Mutating a minibinder against an archaeal glutaredoxin family protein

The target was a glutaredoxin family protein from a Candidatus Bathyarchaeota archaeon. Its binding site combined a helical surface rich in charged residues with neighbouring loops bearing hydrophobic side chains.

Target sequence: MGELITVRVEGERSEHGVFVFALSTCGWCKRTKEFLRENDVAFEYVDVDKCTMDEKREVGRILKERDVPLGFPVTIVDDEVVISGFKPDEFREALGL

Starting minibinder, 83 residues: SKYREKLKKMAEEVGKSQNIDIYFAIMDAIGSIENAEFLREEYKNAKKIFKEQLKEAKSEKERKLIRKIRKEYEKVVEEALNQ

All structures and binding outcomes here were computed predictions, not measurements.

In the starting model, Gly15 in the binder's first helix and Gln18 in the following loop hydrogen bonded to the target's backbone. The second helix presented Ile20, Asp21, Tyr23 and Phe24. Each round mutated the baseline, meaning the best design up to that point.

Round 1 made Gln18Tyr in the binder's loop. Predicted affinity stood above that of the starting design, and the variant became the baseline. Glutamine had rested against target Lys64 and hydrogen bonded to the backbone of Val68. Tyrosine kept both interactions and added packing with target Leu63, Val68 and Pro69, suggesting that its ring buried more nonpolar surface without giving up the polar anchor.

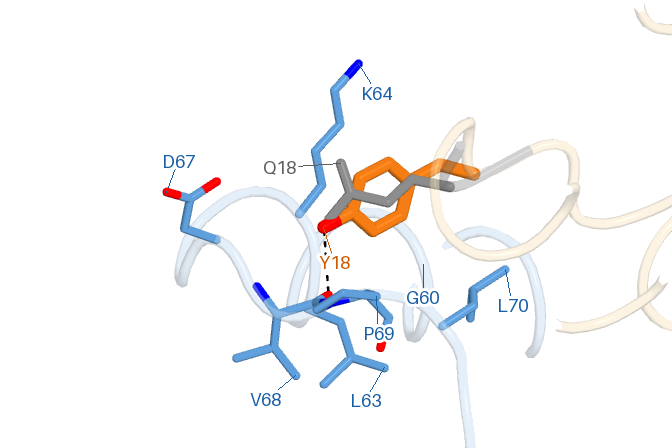
Gln18Tyr, with the old side chain in gray, the new one in orange and target residues, including Leu63, Lys64, Val68 and Pro69, in blue. Throughout, dashed lines are the polar contacts of just the one model drawn; the text goes by what most predictions agree on, which may be fewer bonds.

Round 2 combined Tyr18Arg/Tyr23Leu/Phe24Leu. Modelled binding strength seemed far lower than for the baseline. The binder docked differently, with Arg18 finding no lasting partner and Leu23 only grazing target Lys64, whereas Tyr23 had covered Leu70 and Phe72. Leu24 still met target Val48, Lys56 and Phe72. Removing the aromatic rings together left their individual contributions unresolved.

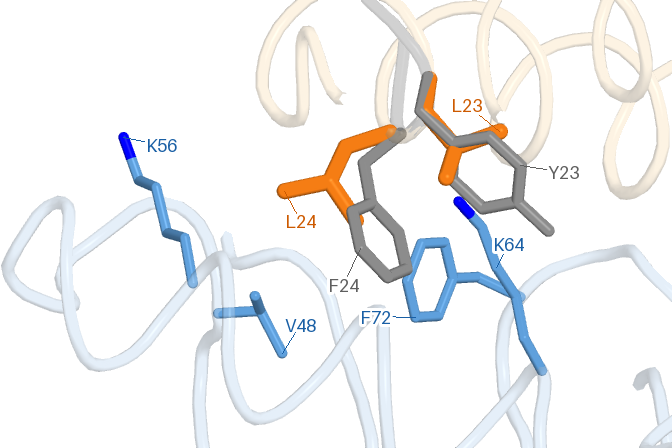
Phe24Leu and Tyr23Leu with target Val48, Lys56, Lys64 and Phe72, the old binder overlaid on the new pose.

Round 3 placed Lys16Trp in the first helix. Predicted affinity stayed about the same, so Lys16 was retained. Lysine had only brushed target Pro69, while tryptophan lay against Arg57, Gly60, Arg61 and Lys64 in a different pose. The contacts did not explain why this extra packing brought no gain.

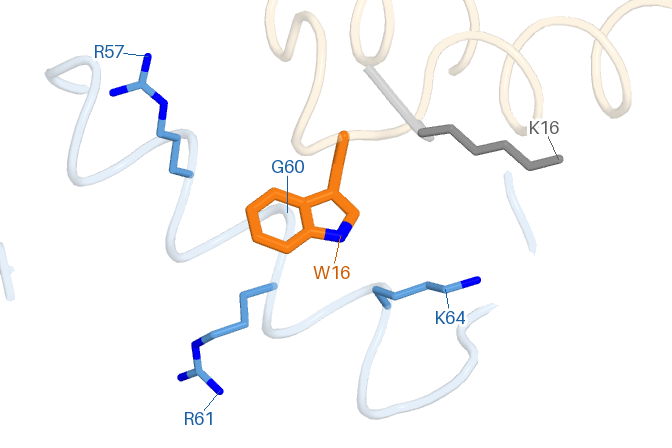
Lys16Trp with target Arg57, Gly60, Arg61 and Lys64, the old binder overlaid on the new pose.

Round 4 swapped in Tyr23Leu alone, which was predicted to leave a much weaker binder. Tyrosine had reached from the second helix to target Leu70 and Phe72, but the leucine variant could not be placed reliably. Hydrophobicity alone was apparently insufficient, perhaps because a branched side chain lacks the reach and flat face of a ring.

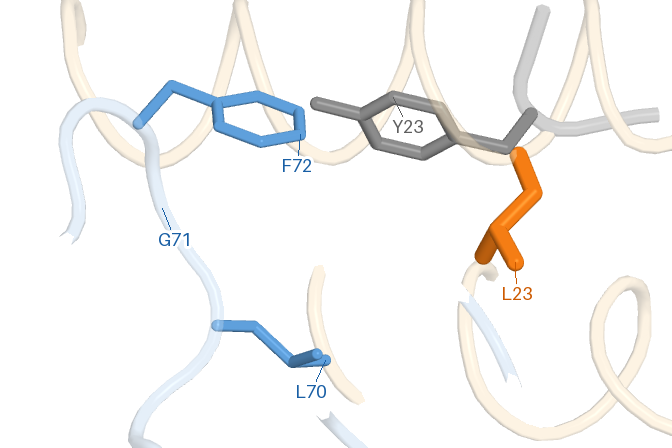
Tyr23Leu with target Leu70, Gly71 and Phe72.

Round 5 tried Tyr18Lys/Tyr23Met/Phe24Asp. Computed affinity fell far below the baseline's, and the model found no dependable arrangement for the complex. Charged or flexible side chains had replaced rings that covered target Leu63, Leu70, Val48 and their neighbours. Lost hydrophobic packing was a plausible cause, though no single mutation could be blamed.

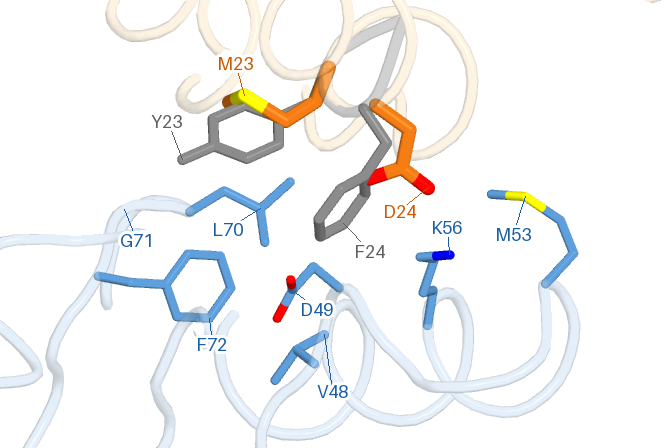
Phe24Asp and Tyr23Met with target Val48, Asp49, Leu70 and Phe72, the variant overlaid on the earlier pose.

Round 6 introduced Gly15Asp/Asp21Glu/Tyr23Arg. Predicted binding strength seemed much lower than for the baseline. In a changed pose, binder position 15 traded its backbone hydrogen bond with target Leu70 for a salt bridge to Lys64. Glu21 touched target Met53 and paired with Lys56 instead of Arg57, while Arg23 scarcely reached Leu70. The new charge pairs apparently could not make up for the original fit.

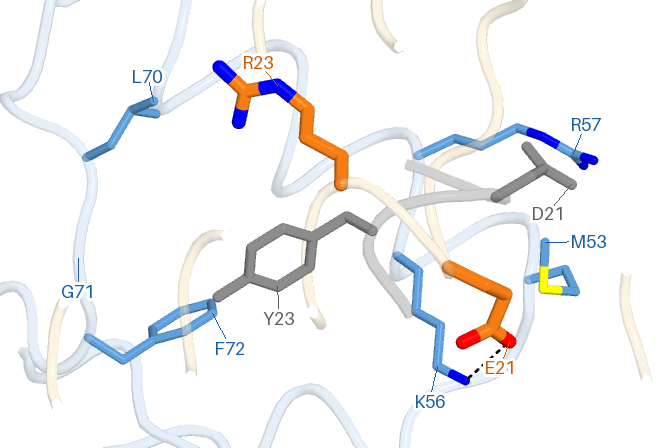
Asp21Glu and Tyr23Arg with target Met53, Lys56, Arg57, Leu70 and Phe72.

Round 7 tested Tyr23Ala. Predicted affinity dropped sharply. Alanine made only glancing contact with target Leu70 and none with Phe72. Elsewhere, binder Asp21, Phe24 and Met27 picked up target Met53, Leu70 and Phe72 respectively, while Tyr18 lost target Leu63. Neighbours thus seemed to take over some of the vacated surface without replacing what the ring had supplied.

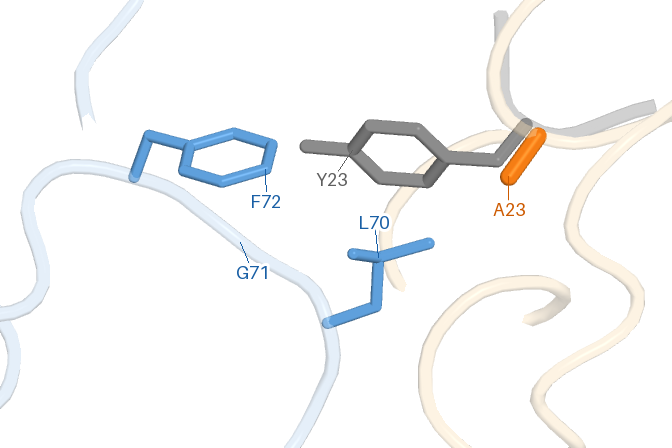
Tyr23Ala with target Leu70, Gly71 and Phe72.

Round 8 swapped Ile20Val into the second helix, giving a binder predicted to be stronger, and it became the baseline. Isoleucine had sat against target Met53, Lys56, Arg57, Gly60 and Leu70, and valine kept all but Gly60. Being one carbon smaller but still branched and nonpolar, it may have fitted more comfortably against the target helix, although the contacts alone did not establish this.

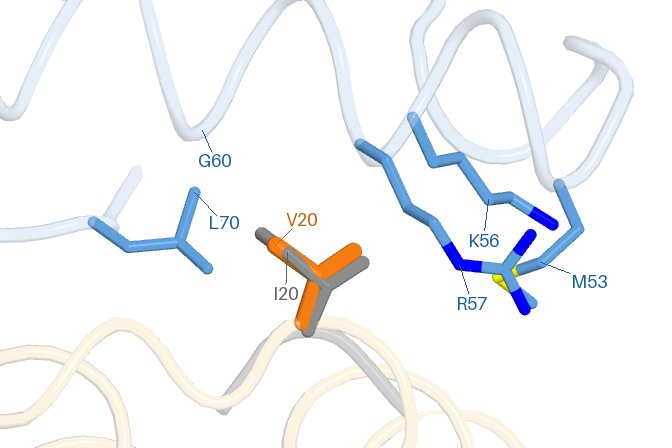
Ile20Val with target Met53, Lys56, Arg57, Gly60 and Leu70.

Round 9 made Met27Arg, farther along the same helix. Expected affinity stood roughly level with the baseline's, and the mutation was not adopted. Arginine settled against target Leu23, which methionine had only skimmed. The position seemed to tolerate a long, charged side chain without profiting from the closer contact.

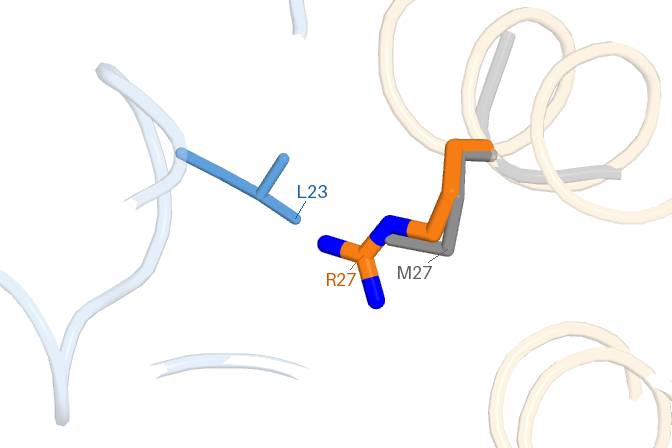
Met27Arg with target Leu23.

Round 10 tested Asp21Glu alone. Modelled binding strength seemed about level with the baseline, which stayed in place. Both acids lay against target Met53 and formed a salt bridge with Arg57, suggesting that this pairing could accommodate an extra methylene group.

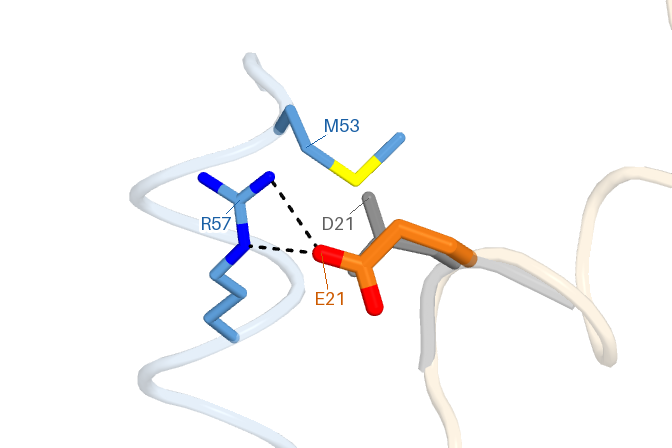
Asp21Glu with target Met53 and Arg57.

Round 11 combined Tyr18Arg/Val20Ile/Tyr23Ile. Predicted affinity went down steeply, and no trustworthy pose emerged. The variant undid the valine substitution and removed the tyrosines that had covered the target loop from Val68 to Phe72. The loss agreed with earlier single mutations at these positions but could not be divided among them.

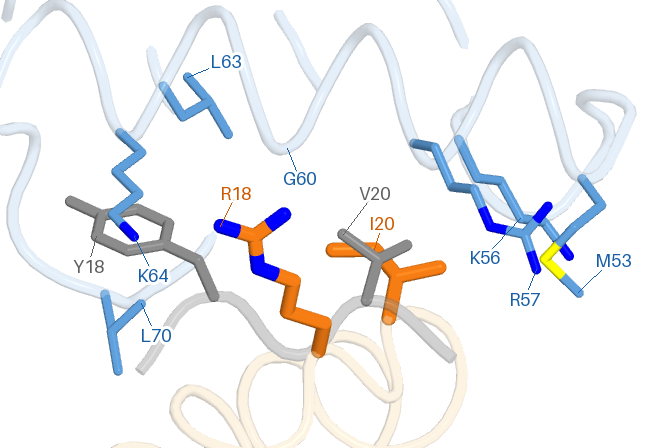
Val20Ile and Tyr18Arg with target Met53, Arg57, Leu63, Lys64 and Leu70.

Round 12 swapped in Asp21Asn, which was expected to leave a far weaker binder. The model could no longer position it with confidence. Asparagine is close to aspartate in size but is neutral and cannot form the salt bridge to target Arg57. Since glutamate had been tolerated, negative charge appeared to matter more here than length.

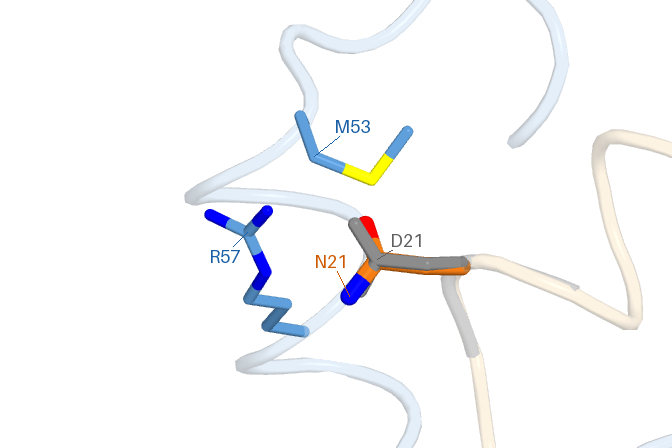
Asp21Asn with target Met53 and Arg57, the variant overlaid on the earlier pose.

Round 13 put Gly15Ala in the first helix. Computed affinity stood far below that of the baseline. The pose shifted and the backbone hydrogen bond to target Leu70 disappeared, leaving alanine without a stable contact. Glycine's lack of a side chain probably let the backbones approach so closely that even a methyl group interfered.

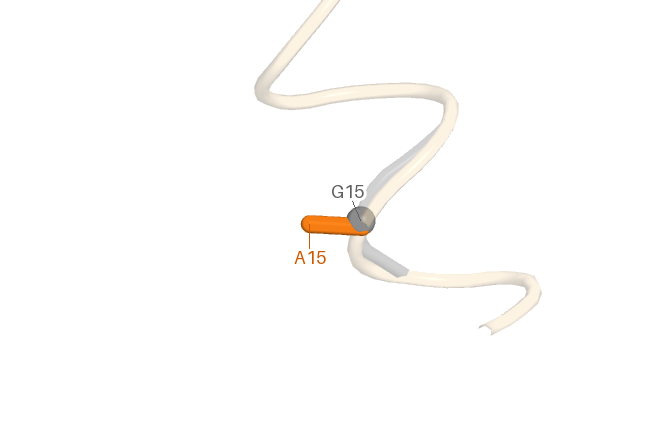
Gly15Ala, the old binder overlaid on the new pose, with no target residue near enough to draw.

Round 14 tried Phe24Glu in the second helix. Predicted binding strength seemed far lower than for the baseline. Phenylalanine had nestled among target Leu23, Val48, Lys56 and Phe72, whereas glutamate lay against Asp49 and formed a salt bridge with Lys56. Binder Asp21 also switched from target Arg57 to Lys56, and Val20 lost its contact with Arg57. A charge pair was apparently a poor exchange for filling this largely hydrophobic patch.

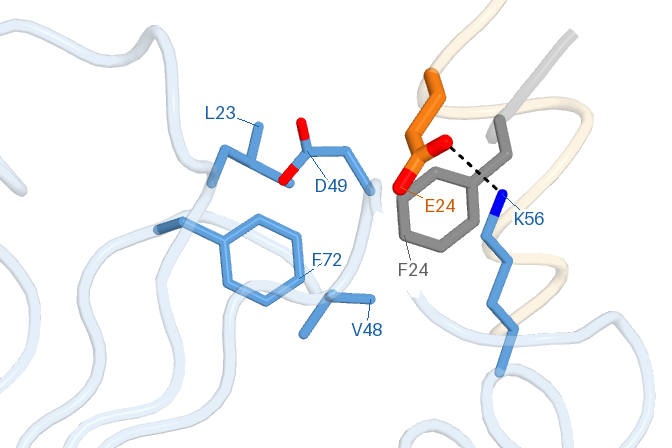
Phe24Glu with target Leu23, Val48, Asp49, Lys56 and Phe72.

Round 15 introduced Val20Glu/Tyr23Ser/Met27Gln. Predicted affinity fell a long way. In a different pose, Glu20 remained against target Met53, Lys56 and Arg57 but lost Leu70, and Ser23 had no consistent partner. Gln27 reached target Leu70 and Phe72 and hydrogen bonded to the backbone of Gly71. Together, these polar residues seemed unable to replace the nonpolar packing.

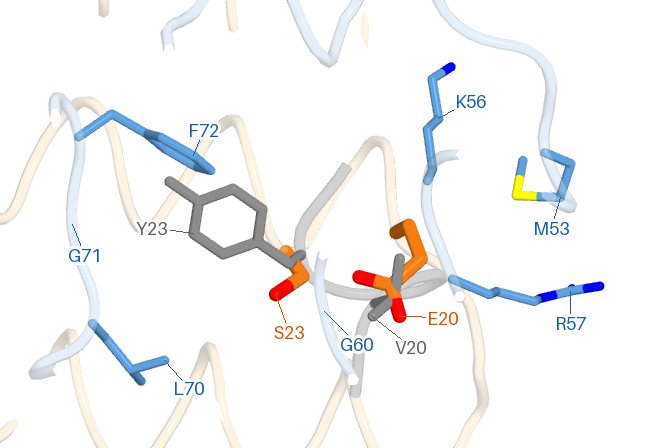
Val20Glu and Tyr23Ser with target Met53, Lys56, Arg57, Leu70 and Phe72.

Round 16 swapped in Val20Asp/Tyr23Asp/Met27Tyr, leaving a binder computed to be much weaker. Its placement was too uncertain for contacts to be read. Binder Val20 and Tyr23 had both leaned on target Leu70, where burying carboxylates would probably be costly. The effect of Tyr27 could not be separated out.

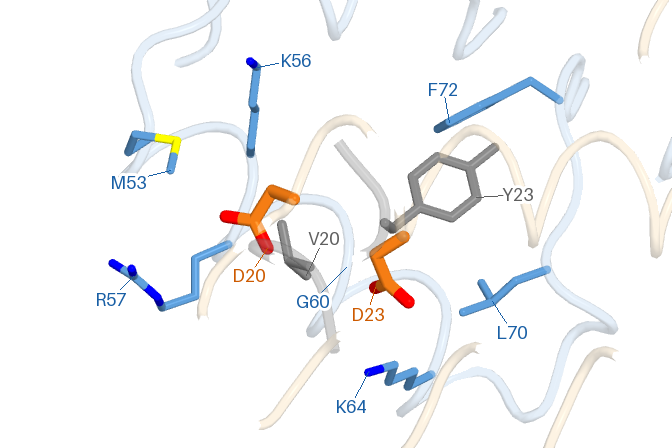
Val20Asp and Tyr23Asp with target Lys56, Arg57, Leu70 and Phe72.

Round 17 tested Val20His. Modelled affinity stood far below the baseline's. Histidine touched target Arg57 and Gly60 but gave up Met53, Lys56 and Leu70, and binder Phe24 lost target Leu23. The larger, more polar ring probably fitted poorly in the space that valine had occupied and disturbed the packing nearby.

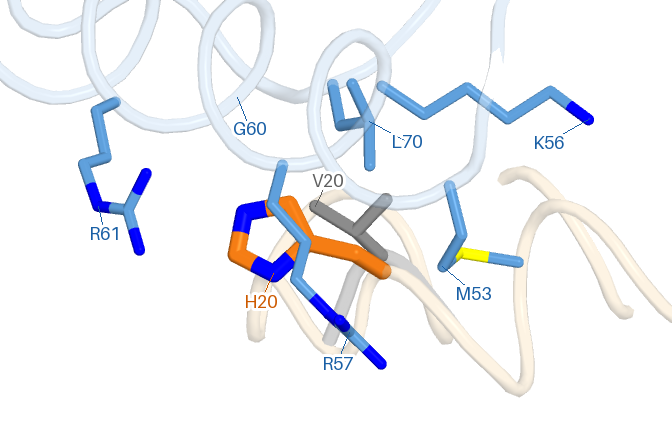
Val20His with target Met53, Lys56, Arg57, Gly60 and Leu70.

Round 18 combined Asp21Glu/Met27Arg/Gly31Asn along the second helix. Predicted binding strength seemed higher than for the baseline, and all three were carried forward. Glu21 preserved the contact with target Met53 and the salt bridge to Arg57, while Arg27 rested on Leu23. Asn31 packed against and hydrogen bonded to target Thr25, where glycine had made no lasting contact. Binder Tyr18 also gained target Leu70, and Phe24 gained Asp49. The first two mutations had been neutral individually, which made the Thr25 contact a plausible contributor, but Gly31Asn was never tested alone and the gain belonged to the combination.

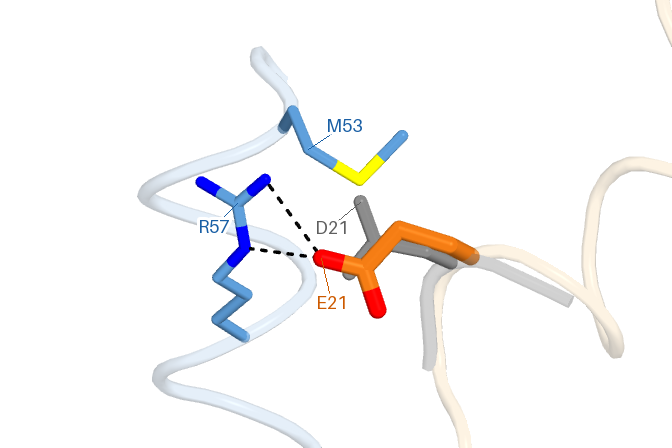
Asp21Glu with target Met53 and Arg57.

Round 19 tried Gly15Ile/Tyr18Leu/Tyr23Ala. Predicted affinity dropped far below that of the new baseline, with no reliable docking. Isoleucine added bulk where glycine had approached target Leu70, leucine lacked a hydroxyl to offer the Val68 backbone, and alanine removed the ring covering Leu70, Gly71 and Phe72. Any of these could have contributed.

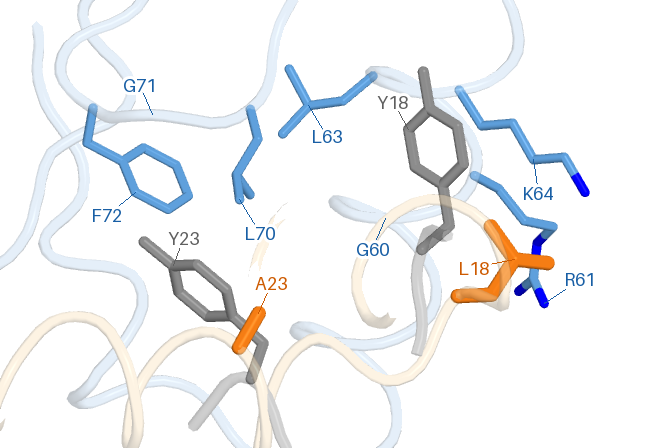
Tyr18Leu and Tyr23Ala with target Leu63, Lys64, Leu70, Gly71 and Phe72.

The best design came from round 18 and carried Gln18Tyr/Ile20Val/Asp21Glu/Met27Arg/Gly31Asn. Its predicted binding was far stronger than that of the starting design, and its interface was modelled with confidence.

Final sequence: SKYREKLKKMAEEVGKSYNVEIYFAIRDAINSIENAEFLREEYKNAKKIFKEQLKEAKSEKERKLIRKIRKEYEKVVEEALNQ

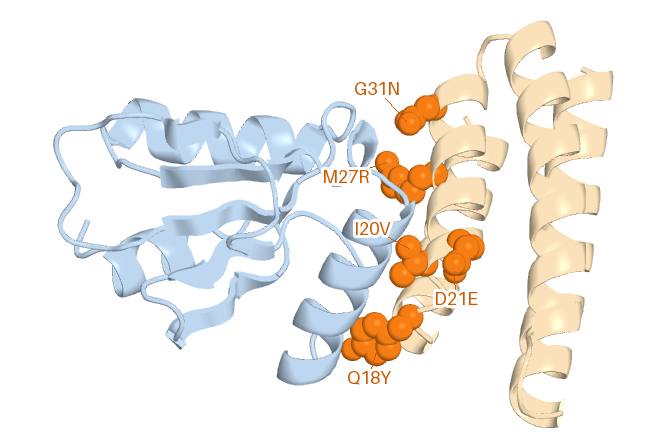
The whole final complex, with the target in pale blue, the binder in pale orange and side chains that differ from the start as orange spheres.

Overall, the predictions favored a binder with aromatic residues at the heart of its interface. Tyr18 lay along target Leu63, Lys64 and the adjoining loop while hydrogen bonding to the Val68 backbone, Tyr23 covered target Leu70 through Phe72, and Phe24 filled the patch around target Leu23, Val48 and Phe72. Around these, the models preferred glycine at binder position 15 for the backbone bond to target Leu70, a compact hydrophobic valine at 20, and either acid at 21 to pair with target Arg57. Binder Arg27 and Asn31, reaching target Leu23 and Thr25, were favored as a set with Glu21.

The predictions argued against adding even a small side chain at binder position 15, putting a bulky polar one at 20, neutralizing 21, replacing the ring at 23 with an aliphatic group, or placing an acid at 24. Despite the charged surface of this target, new salt bridges did not rescue predicted binding in variants that had given up aromatic packing.